An antibody Fv against the restriction enzyme NspV

A leucine marks this site on the type II restriction enzyme NspV, its side chain surrounded by the starting antibody Fv and its backbone open to hydrogen bonding. Structures and outcomes here are predictions, with no measured affinities behind them.

Target sequence: TILTIEALRTEAAIFSAAESIHPEPLLYGVTDGKAVGTYIEQKFRLYLKEHYEFVQGNSASGIDFPGLLVDVKVTSIRQPQSSCPFKSARQKIFGLGYSLLIFVYDKIDNSTNRTATLNILHTIYVSAERTADFQMTRGIRNILANEGNKDDLIAFMSDRNLPVDEIEAGNVADEILRNPPMQGFLTISNALQWRLQYGRVIERAGQEDGILTVYRNNP

Starting Fv: VH: QVQLVESGGGVVQPGRSLRLSCTASGFTFSDYAMHWVRQAPAKGLEWVAVIWYDGSNKYYADSVKGRFTFSRDNSQDTLYLQLNSLRPEDTAVYYCARHPYYSGSKYGAFDIWGQGTMVTVSS VL: AIRMTQSPSSFSASTGDRVTITCRASQDISSYVAWYQQKSGKAPKFLIYAASTLQSGVPSRFSGSGSGTDFTLTINSLQSEDFATYYCQQYYSTPYTFGQGTRVEIT

In silico complex, binder last:
């Protein structure tokens, strides 16, 4: 069966429910969030391979499901963030260029039993146009709502230290005026790579178009 | 045909070392965590160690921790177990075993076993 | 470490007999129990996981039951190829541990 985005979301919910009750003794004592994330991503990919055909991601493609333009992110509820490669400053305004499927876990070790529980508390699908930066898009949308011009947009981008030169800033401003961006819901900061923070999408899942609750573990 | 083949066993004196290998075929080796399990003569089964699918994490039984080192080479579909400071109680048939990939209810059982390689530690 | 205690240690039986082997865990391990068959000189063969689910290719005369601390393997009509040693194994936590084995012998 060929994997679709609808099937991906349905299967992610089933996977999240099953993983939330399964003991994870191999994760006992693992404190590295990247290791936990890679572990869950591998299990989910193998779970899908049993019944679905899809193009698998690699280091060259940079995302997990390039045929669907979806990347999987696995993050802790205690600090829900991850990184991704910087491609363009436009990503803070128009989105990453792909959708996100985010698994948010709470890992609890039990030292008496020497095992762990990896509870998937939220699984969230964020459509590509909602993956832009919240503050950047809010400011731009306010400028447009108040009939601001190209110079106002360039000044705002400069004030917010968007990493663009003068020519690129002008091109981006022209693009904003032609195709106003949607409100983004990530927090995207610039370090060595983009740092994506997911607190807002966790809060707003199911309440915003393009930010879907795939799974929620609510007792 | 899914197969695991162990090698490297032999007779050694206490305090010496051996290196066991396990070669996999018939499945995508890099998808699976792998185990070593041993069985002393006329005795039951004892779990020894596990290694994650990518080799990034490992767990050992207390009886071998600090003396045995588990590694894998996914480019050659091969597992290695380095046995250092061997003791007479390490005498056993050593099996490699496959950790099945995702199926939450059987994740941790051993679905495929090799035929084993014998390690004898005696003076 | 979770101790798995099998009973009996050996059992004499004839073809056609119903054989019951029990396994007790030293703590609650939910249903994370597997059963293996091992013939003399051979590697163990995977029979049952999750206490009661038969692995593909295992004859339906084998069944498993239990949850928590008490688990049972049953062979409903023993065949000549079933004379072997049987092991339970918990996979709830590391270190993974096995029962001491139950040898099913021909009468």
């Amino acid at each position: 069966t060929i994997l679709t985005i609808e099937a991906l979301r349905t299967e992610a919910a089933i996977f999240s429910a099953a993983e939330s009750i399964h003991p994870e003794p191999l994760l006992y004592g693992v404190t590295d969030g990247k290791a936990v994330g890679t572990y869950i991503e591998q299990k989910f990919r193998l779970y899908l391979k049993e019944h679905y055909e899809f193009v698998q991601g690699n280091s060259a493609s940079g995302i997990d499901f390039p045929g669907l333009l979806v990347d999987v992110k696995v993050t802790s509820i205690r600090q829900p963030q991850s990184s991704c490669p910087f491609k363009s400053a436009r990503q803070k305004i128009f989105g990453l260029g792909y959708s996100l499927l985010i698994f948010v876990y709470d890992k609890i070790d039990n030292s008496t039993n020497r095992t762990a529980t990896l509870n998937i508390l939220h699984t969230i699908y964020v459509s590509a146009e909602r993956t832009a930066d919240f503050q950047m898009t809010r400011g731009i949308r306010n400028i447009l709502a108040n009939e601001g011009n190209k110079d106002d947009l360039i000044a705002f981008m400069s004030d917010r230290n968007l990493p663009v030169d003068e020519i690129e800033a002008g091109n981006v401003a022209d693009e904003i005026l032609r195709n106003p961006p949607m409100q983004g819901f990530l927090t995207i900061s610039n370090a060595l790579q983009w740092r994506l923070q997911y607190g807002r999408v966790i809060e707003r899942a199911g309440q915003e178009d393009g930010i879907l609750t795939v799974y929620r573990n609510n007792p | 045909q899914v197969q695991l083949v162990e090698s490297g066993g032999g007779v050694v004196q206490p305090g010496r070392s051996l290196r066991l290998s396990c070669t996999a075929s018939g499945f995508t080796f890099s998808d699976y965590a792998m185990h070593w399990v041993r069985q002393a003569p006329a005795k039951g089964l004892e779990w020894v160690a596990v290694i994650w699918y990518d080799g990034s994490n490992k767990y050992y039984a207390d009886s071998v921790k600090g003396r045995f080192t588990f590694s894998r080479d996914n480019s050659q579909d091969t597992l290695y177990l380095q046995l250092n400071s061997l003791r007479p109680e390490d005498t056993a048939v050593y099996y490699c075993a496959r950790h099945p990939y995702y199926s939450g209810s059987k994740y941790g059982a051993f679905d495929i076993w090799g035929q084993g390689t014998m390690v004898t530690v005696s003076s | 470490a979770i101790r798995m205690t099998q009973s009996p240690s050996s059992f004499s039986a004839s073809t056609g007999d119903r054989v019951t082997i029990t396994c007790r865990a030293s703590q609650d391990i939910s249903s994370y129990v597997a059963w293996y068959q091992q013939k003399s000189g051979k590697a163990p063969k995977f029979l049952i996981y999750a206490a009661s689910t038969l692995q593909s290719g295992v004859p339906s005369r084998f069944s498993g039951s239990g949850s928590g601390t008490d688990f049972t393997l049953t062979i409903n009509s023993l065949q000549s190829e079933d004379f072997a040693t049987y092991y339970c194994q918990q996979y709830y936590s590391t270190p993974y541990t096995f029962g001491q084995g139950t040898r099913v012998e021909i009468t």

That leucine is L26. Binder residues carry the label VH or VL, and unlabelled residues belong to the target. Numbering is sequential along each chain. The starting Fv is the current lead until a mutant displaces it.

1. VH D31->Q alters a residue that touches L46 and forms a salt bridge with K49. VL Y92->H alters one that lies against P23, N113 and T115, with a backbone hydrogen bond to T115. The mutant ranks far worse. It has no reliable pose, and either the lost charge or the smaller ring could be responsible.

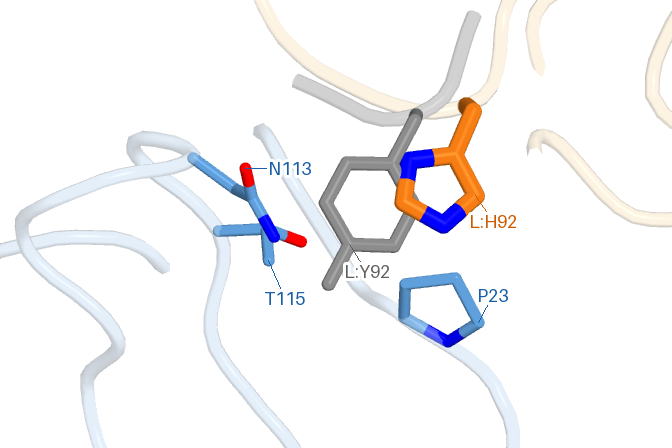
VL Y92->H beside P23, N113 and T115, with the old side chain gray, the new one orange and target residues blue. Dashes in these pictures mark polar contacts in a single prediction; the text counts only contacts that most of the models share.

2. VH W52->F replaces an indole that hydrogen-bonds to the L26 backbone and contacts L26, L27, V30, A35 and Y39, while VH Y101->L replaces a ring resting on L46. The modelled interface deteriorates sharply. No dependable pose emerges, possibly because phenylalanine lacks the indole's breadth and hydrogen-bond donor.

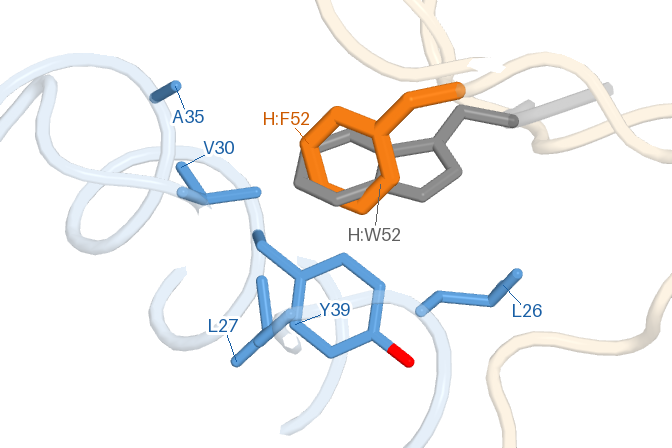
VH W52->F among L26, L27, V30, A35 and Y39.

3. VH Y101->L, next to L46, now accompanies VH Y59->W, where tyrosine touches L26 and hydrogen-bonds to the L26 and Y28 backbones. Ranking slightly better, this becomes the current lead. The tryptophan covers L26 and V30, and the leucine meets Y39 and L46, so added nonpolar contact may offset the lost bonds.

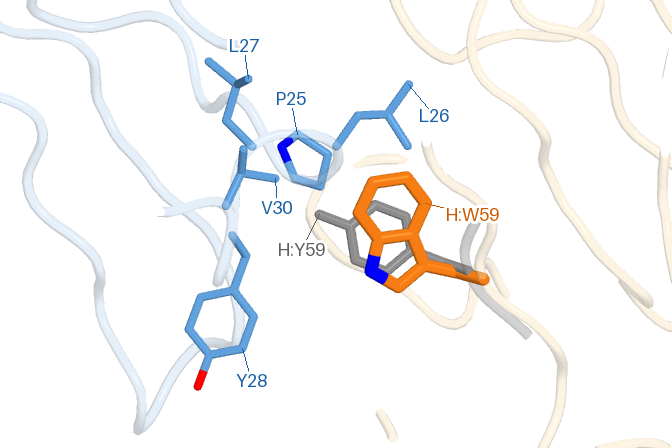
VH Y59->W near L26, Y28 and V30.

4. VH W59->Y removes the indole from L26 and V30, and VH L101->I reshapes the side chain on Y39 and L46. The mutant probably ranks worse. The tyrosine holds no lasting contact and the isoleucine only grazes Q42, K43 and L46, suggesting that branching near the backbone fits this helix less well.

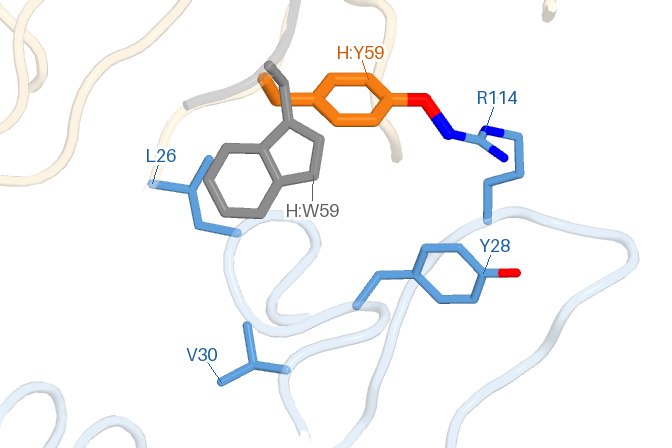
VH W59->Y with L26, Y28, V30 and R114.

5. VH W59->Y, at the contact with L26 and V30, is paired with VH P100->G, where proline has no stable target partner. A large deterioration of the modelled interface follows, and the pose becomes uncertain. Since the starting Fv accommodates that tyrosine, glycine loosening CDR-H3 is the likelier cause.

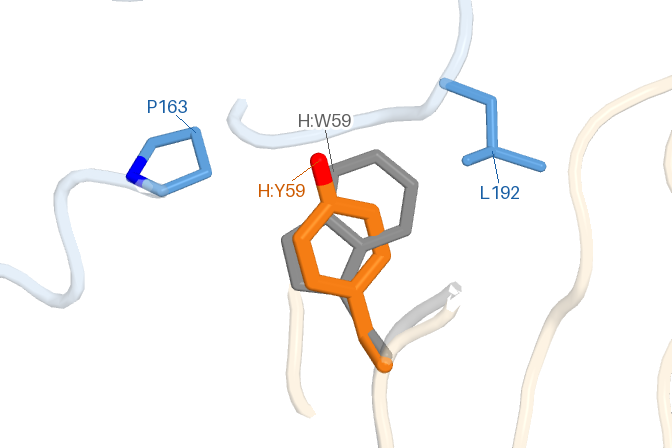
VH W59->Y with P163 and L192, the old binder superposed on the new pose.

6. VH A33->Y enlarges a residue just brushing L26, VH W52->S removes the indole spanning L26 to Y39, and VH W59->Y changes the ring on L26 and V30. This combination probably ranks worse. It cannot be placed with confidence; serine may leave a gap, though the edits cannot be separated.

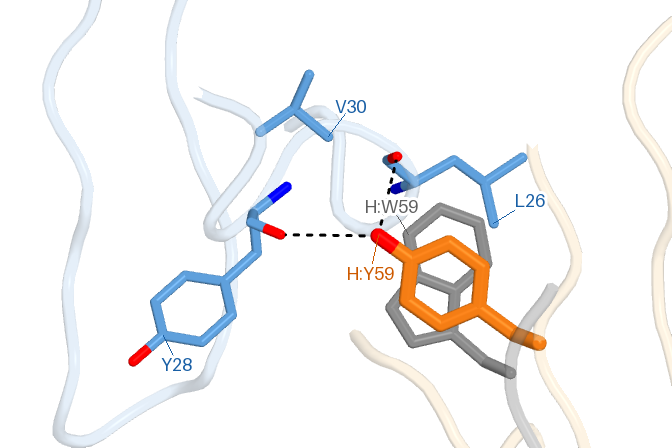
VH W59->Y beside L26, Y28 and V30.

7. VH W59->Y, again at L26 and V30, comes with VH Y107->F, whose old ring meets H22 and E24. The modelled interface improves slightly, and both edits are kept. The phenylalanine stays on H22, while VH Y59 touches L26 and regains its hydrogen bond to that backbone, a plausible source of the gain.

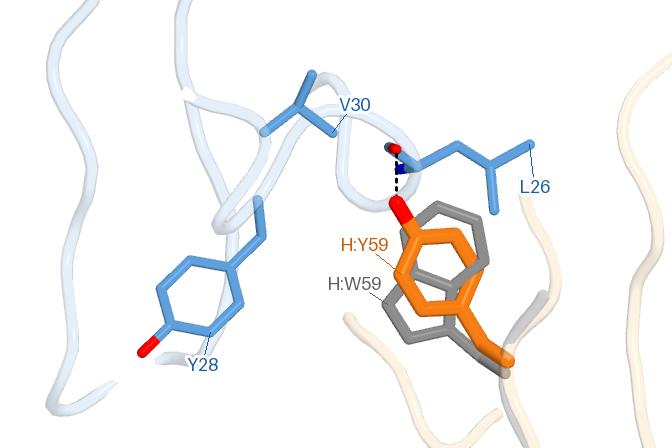
VH W59->Y shown against L26, Y28 and V30.

8. VH L101->W enlarges a side chain now only skimming K43 and L46, and VH F107->Y restores the hydroxyl by H22. The result probably ranks worse. The tyrosine keeps H22 and the tryptophan reaches Y39, but VH Y53 loses its hydrogen bond to the T38 backbone, perhaps displaced by the added bulk.

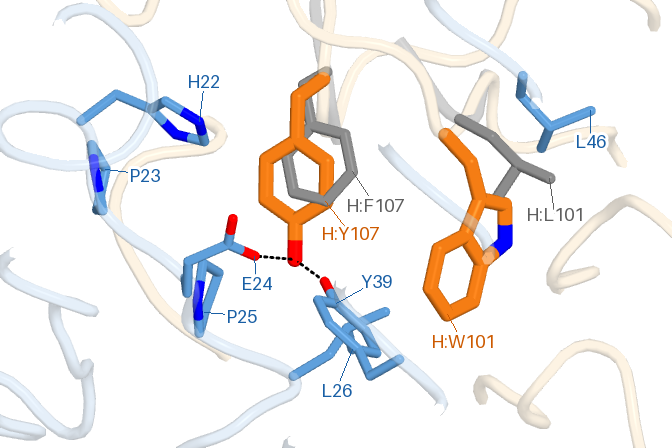
VH L101->W and VH F107->Y with H22, E24, Y39 and L46.

9. VH L101->M joins VH F107->Y, revisiting the light contact with K43 and L46 and the ring on H22. This mutant ranks slightly worse. Methionine lies against Y39 and L46 and tyrosine against H22, so the contacts do not explain the decline.

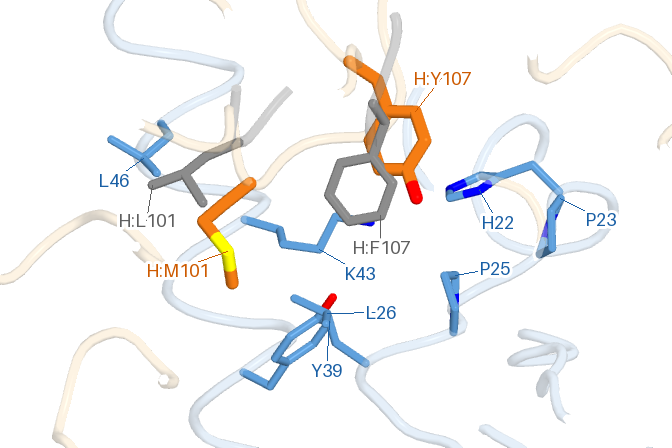
VH F107->Y and VH L101->M with H22, Y39, K43 and L46.

10. VH A33->F replaces a methyl group that scarcely reaches L26, alongside VH F107->Y at H22. The modelled interface improves, making this the current lead. The tyrosine retains H22, and the phenylalanine bridges L26 and Y39, probably filling spare hydrophobic space. Meanwhile VH W52 stops packing against L26, and VH Y102 leaves E50.

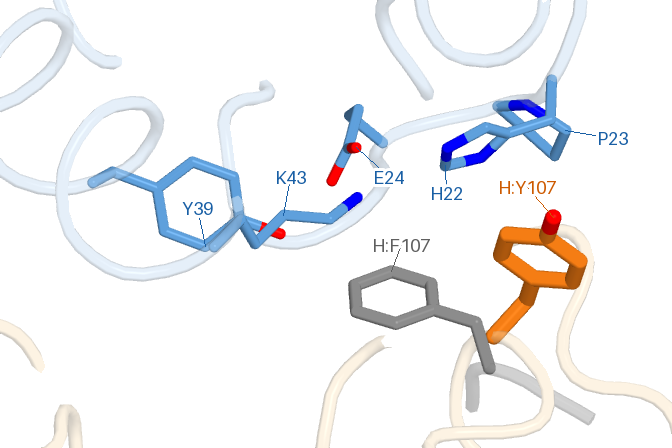
VH F107->Y near H22, E24, Y39 and K43.

11. VH F33->A withdraws the ring from L26 and Y39, and VH Y102->F trims a residue touching F15, K43 and Y47. The pair ranks worse. Alanine hardly reaches L26, and the new phenylalanine shifts to L46 and E50. VH W52 recovers contact with L26 and V30, including its hydrogen bond, but apparently cannot compensate.

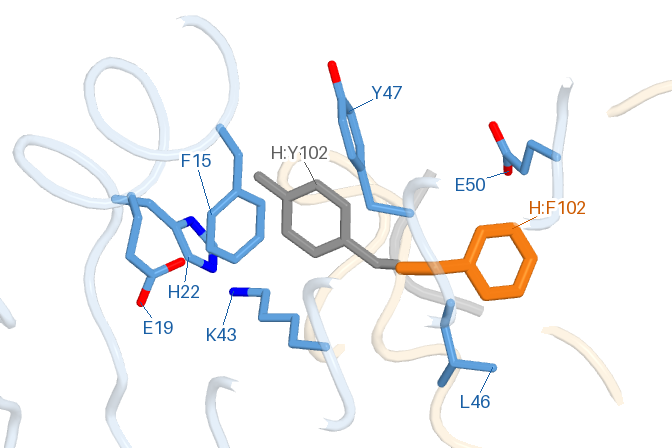
VH Y102->F among F15, K43, L46, Y47 and E50.

12. VH N57->I replaces a residue without a steady partner, and VH S103->L one that grazes Y47. A slight improvement in the modelled interface carries both forward. Isoleucine finds V30 and leucine reaches F15, A18 and Y47, so each may bury more nonpolar surface.

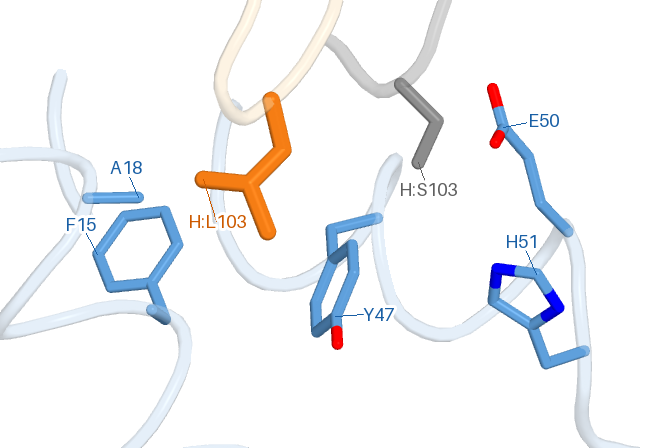
VH S103->L near F15, A18 and Y47.

13. VH L103->S takes the leucine off F15, A18 and Y47. With it come VL S30->R, at a position lacking stable contact, and VL Y91->W and VL Y96->F, whose tyrosines meet P25 lightly and closely, respectively. The mutant ranks slightly better and becomes the current lead. Arginine hydrogen-bonds to the I21 backbone and phenylalanine covers P25 and L26, which may outweigh the serine's disengagement; the new tryptophan only brushes P25. VH W52 regains its bond to the L26 backbone as VH H99 eases off L26.

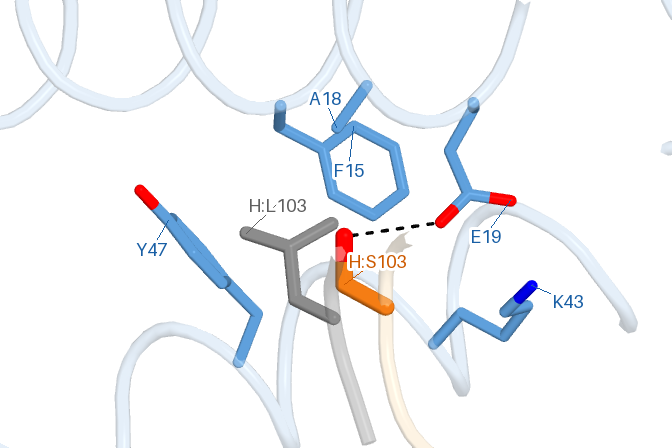
VH L103->S with F15, A18 and Y47.

14. VH S103->L and VL W91->Y revert the disengaged serine and the ring brushing P25. The ranking is essentially unchanged, and the current lead stays. Leucine again covers F15, A18 and Y47, while tyrosine remains marginal at P25. The preceding gain therefore more likely comes from VL R30, VL F96 or both.

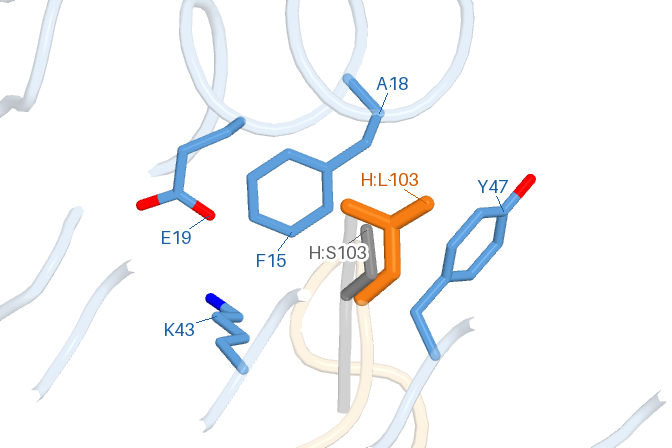
VH S103->L beside F15, A18, E19, K43 and Y47.

15. VH H99->R changes a residue lightly touching L26, together with VH S103->M at the unengaged serine and VL W91->Y at the edge of P25. The modelled interface deteriorates. Methionine finds no steady partner and tyrosine still grazes P25. Arginine forms a salt bridge with E24, but VL Y92 loses T115 and VL S93 comes off R114, suggesting a costly shift of the Fv.

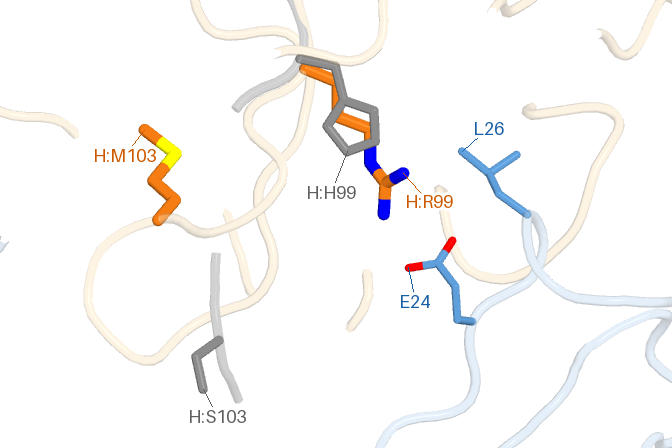
VH S103->M and VH H99->R with E24 and L26, the old binder superposed on the new pose.

16. VH S103->M and VH S105->P replace serines without lasting contacts, and VL T94->V alters a residue whose backbone hydrogen-bonds to R114. The mutant ranks slightly better and is kept. Methionine remains unengaged, proline skims H22, and valine brushes P25, L26 and R114, while VL Q27 and VL S93 lose hydrogen bonds to N113. These contacts hardly explain the gain, though proline might stiffen CDR-H3.

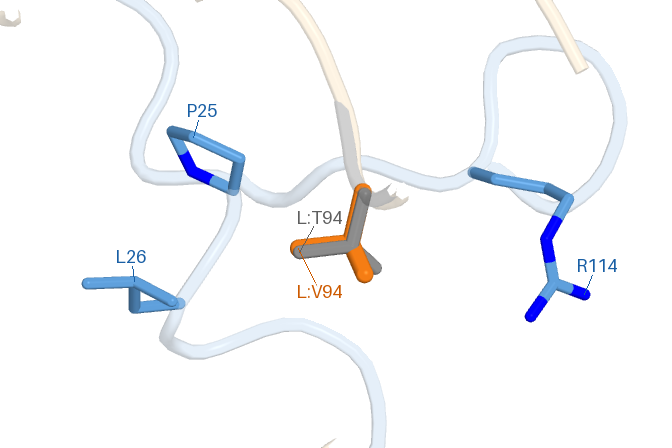
VL T94->V near P25, L26 and R114.

This last mutant is the best overall, with a confidently predicted interface that ranks far better than the start. It carries VH A33->F, N57->I, Y101->L, S103->M and S105->P, and VL S30->R, T94->V and Y96->F.

Final Fv: VH: QVQLVESGGGVVQPGRSLRLSCTASGFTFSDYFMHWVRQAPAKGLEWVAVIWYDGSIKYYADSVKGRFTFSRDNSQDTLYLQLNSLRPEDTAVYYCARHPLYMGPKYGAFDIWGQGTMVTVSS VL: AIRMTQSPSSFSASTGDRVTITCRASQDIRSYVAWYQQKSGKAPKFLIYAASTLQSGVPSRFSGSGSGTDFTLTINSLQSEDFATYYCQQWYSVPFTFGQGTRVEIT

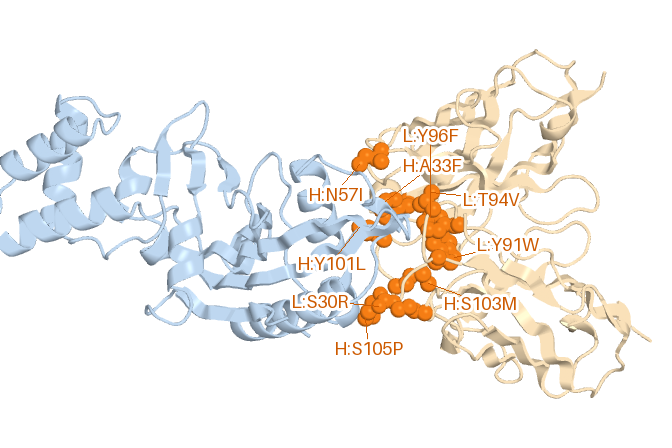
The final complex, with the target pale blue, the binder pale orange and side chains that differ from the start as orange spheres.

The predictions favor an aromatic enclosure for L26 and Y39, built from VH F33, VH W52, VH Y53, VH Y59 and VL F96, with the tyrosines also hydrogen-bonding to the target backbone. Aliphatic side chains complete it: VH V50 on L26, VH I57 on V30 and VH L101 along the helix from Y39 to L46. Around that core, tyrosines suit VH 102 at K43 and Y47, VH 107 at H22, VL 32 at P23 and VL 92 at P23, N113 and T115. At the rim, acidic VH D31 now pairs with R45, and VL R30 reaches the I21 backbone.

Because the edits come in groups, the cautions are tentative. The predictions disfavor mutants that shrink VH F33 or VH W52, put glycine at VH 100 or arginine at VH 99, exchange VH L101 for isoleucine, tryptophan or methionine, or alter VH D31 and VL Y92 together.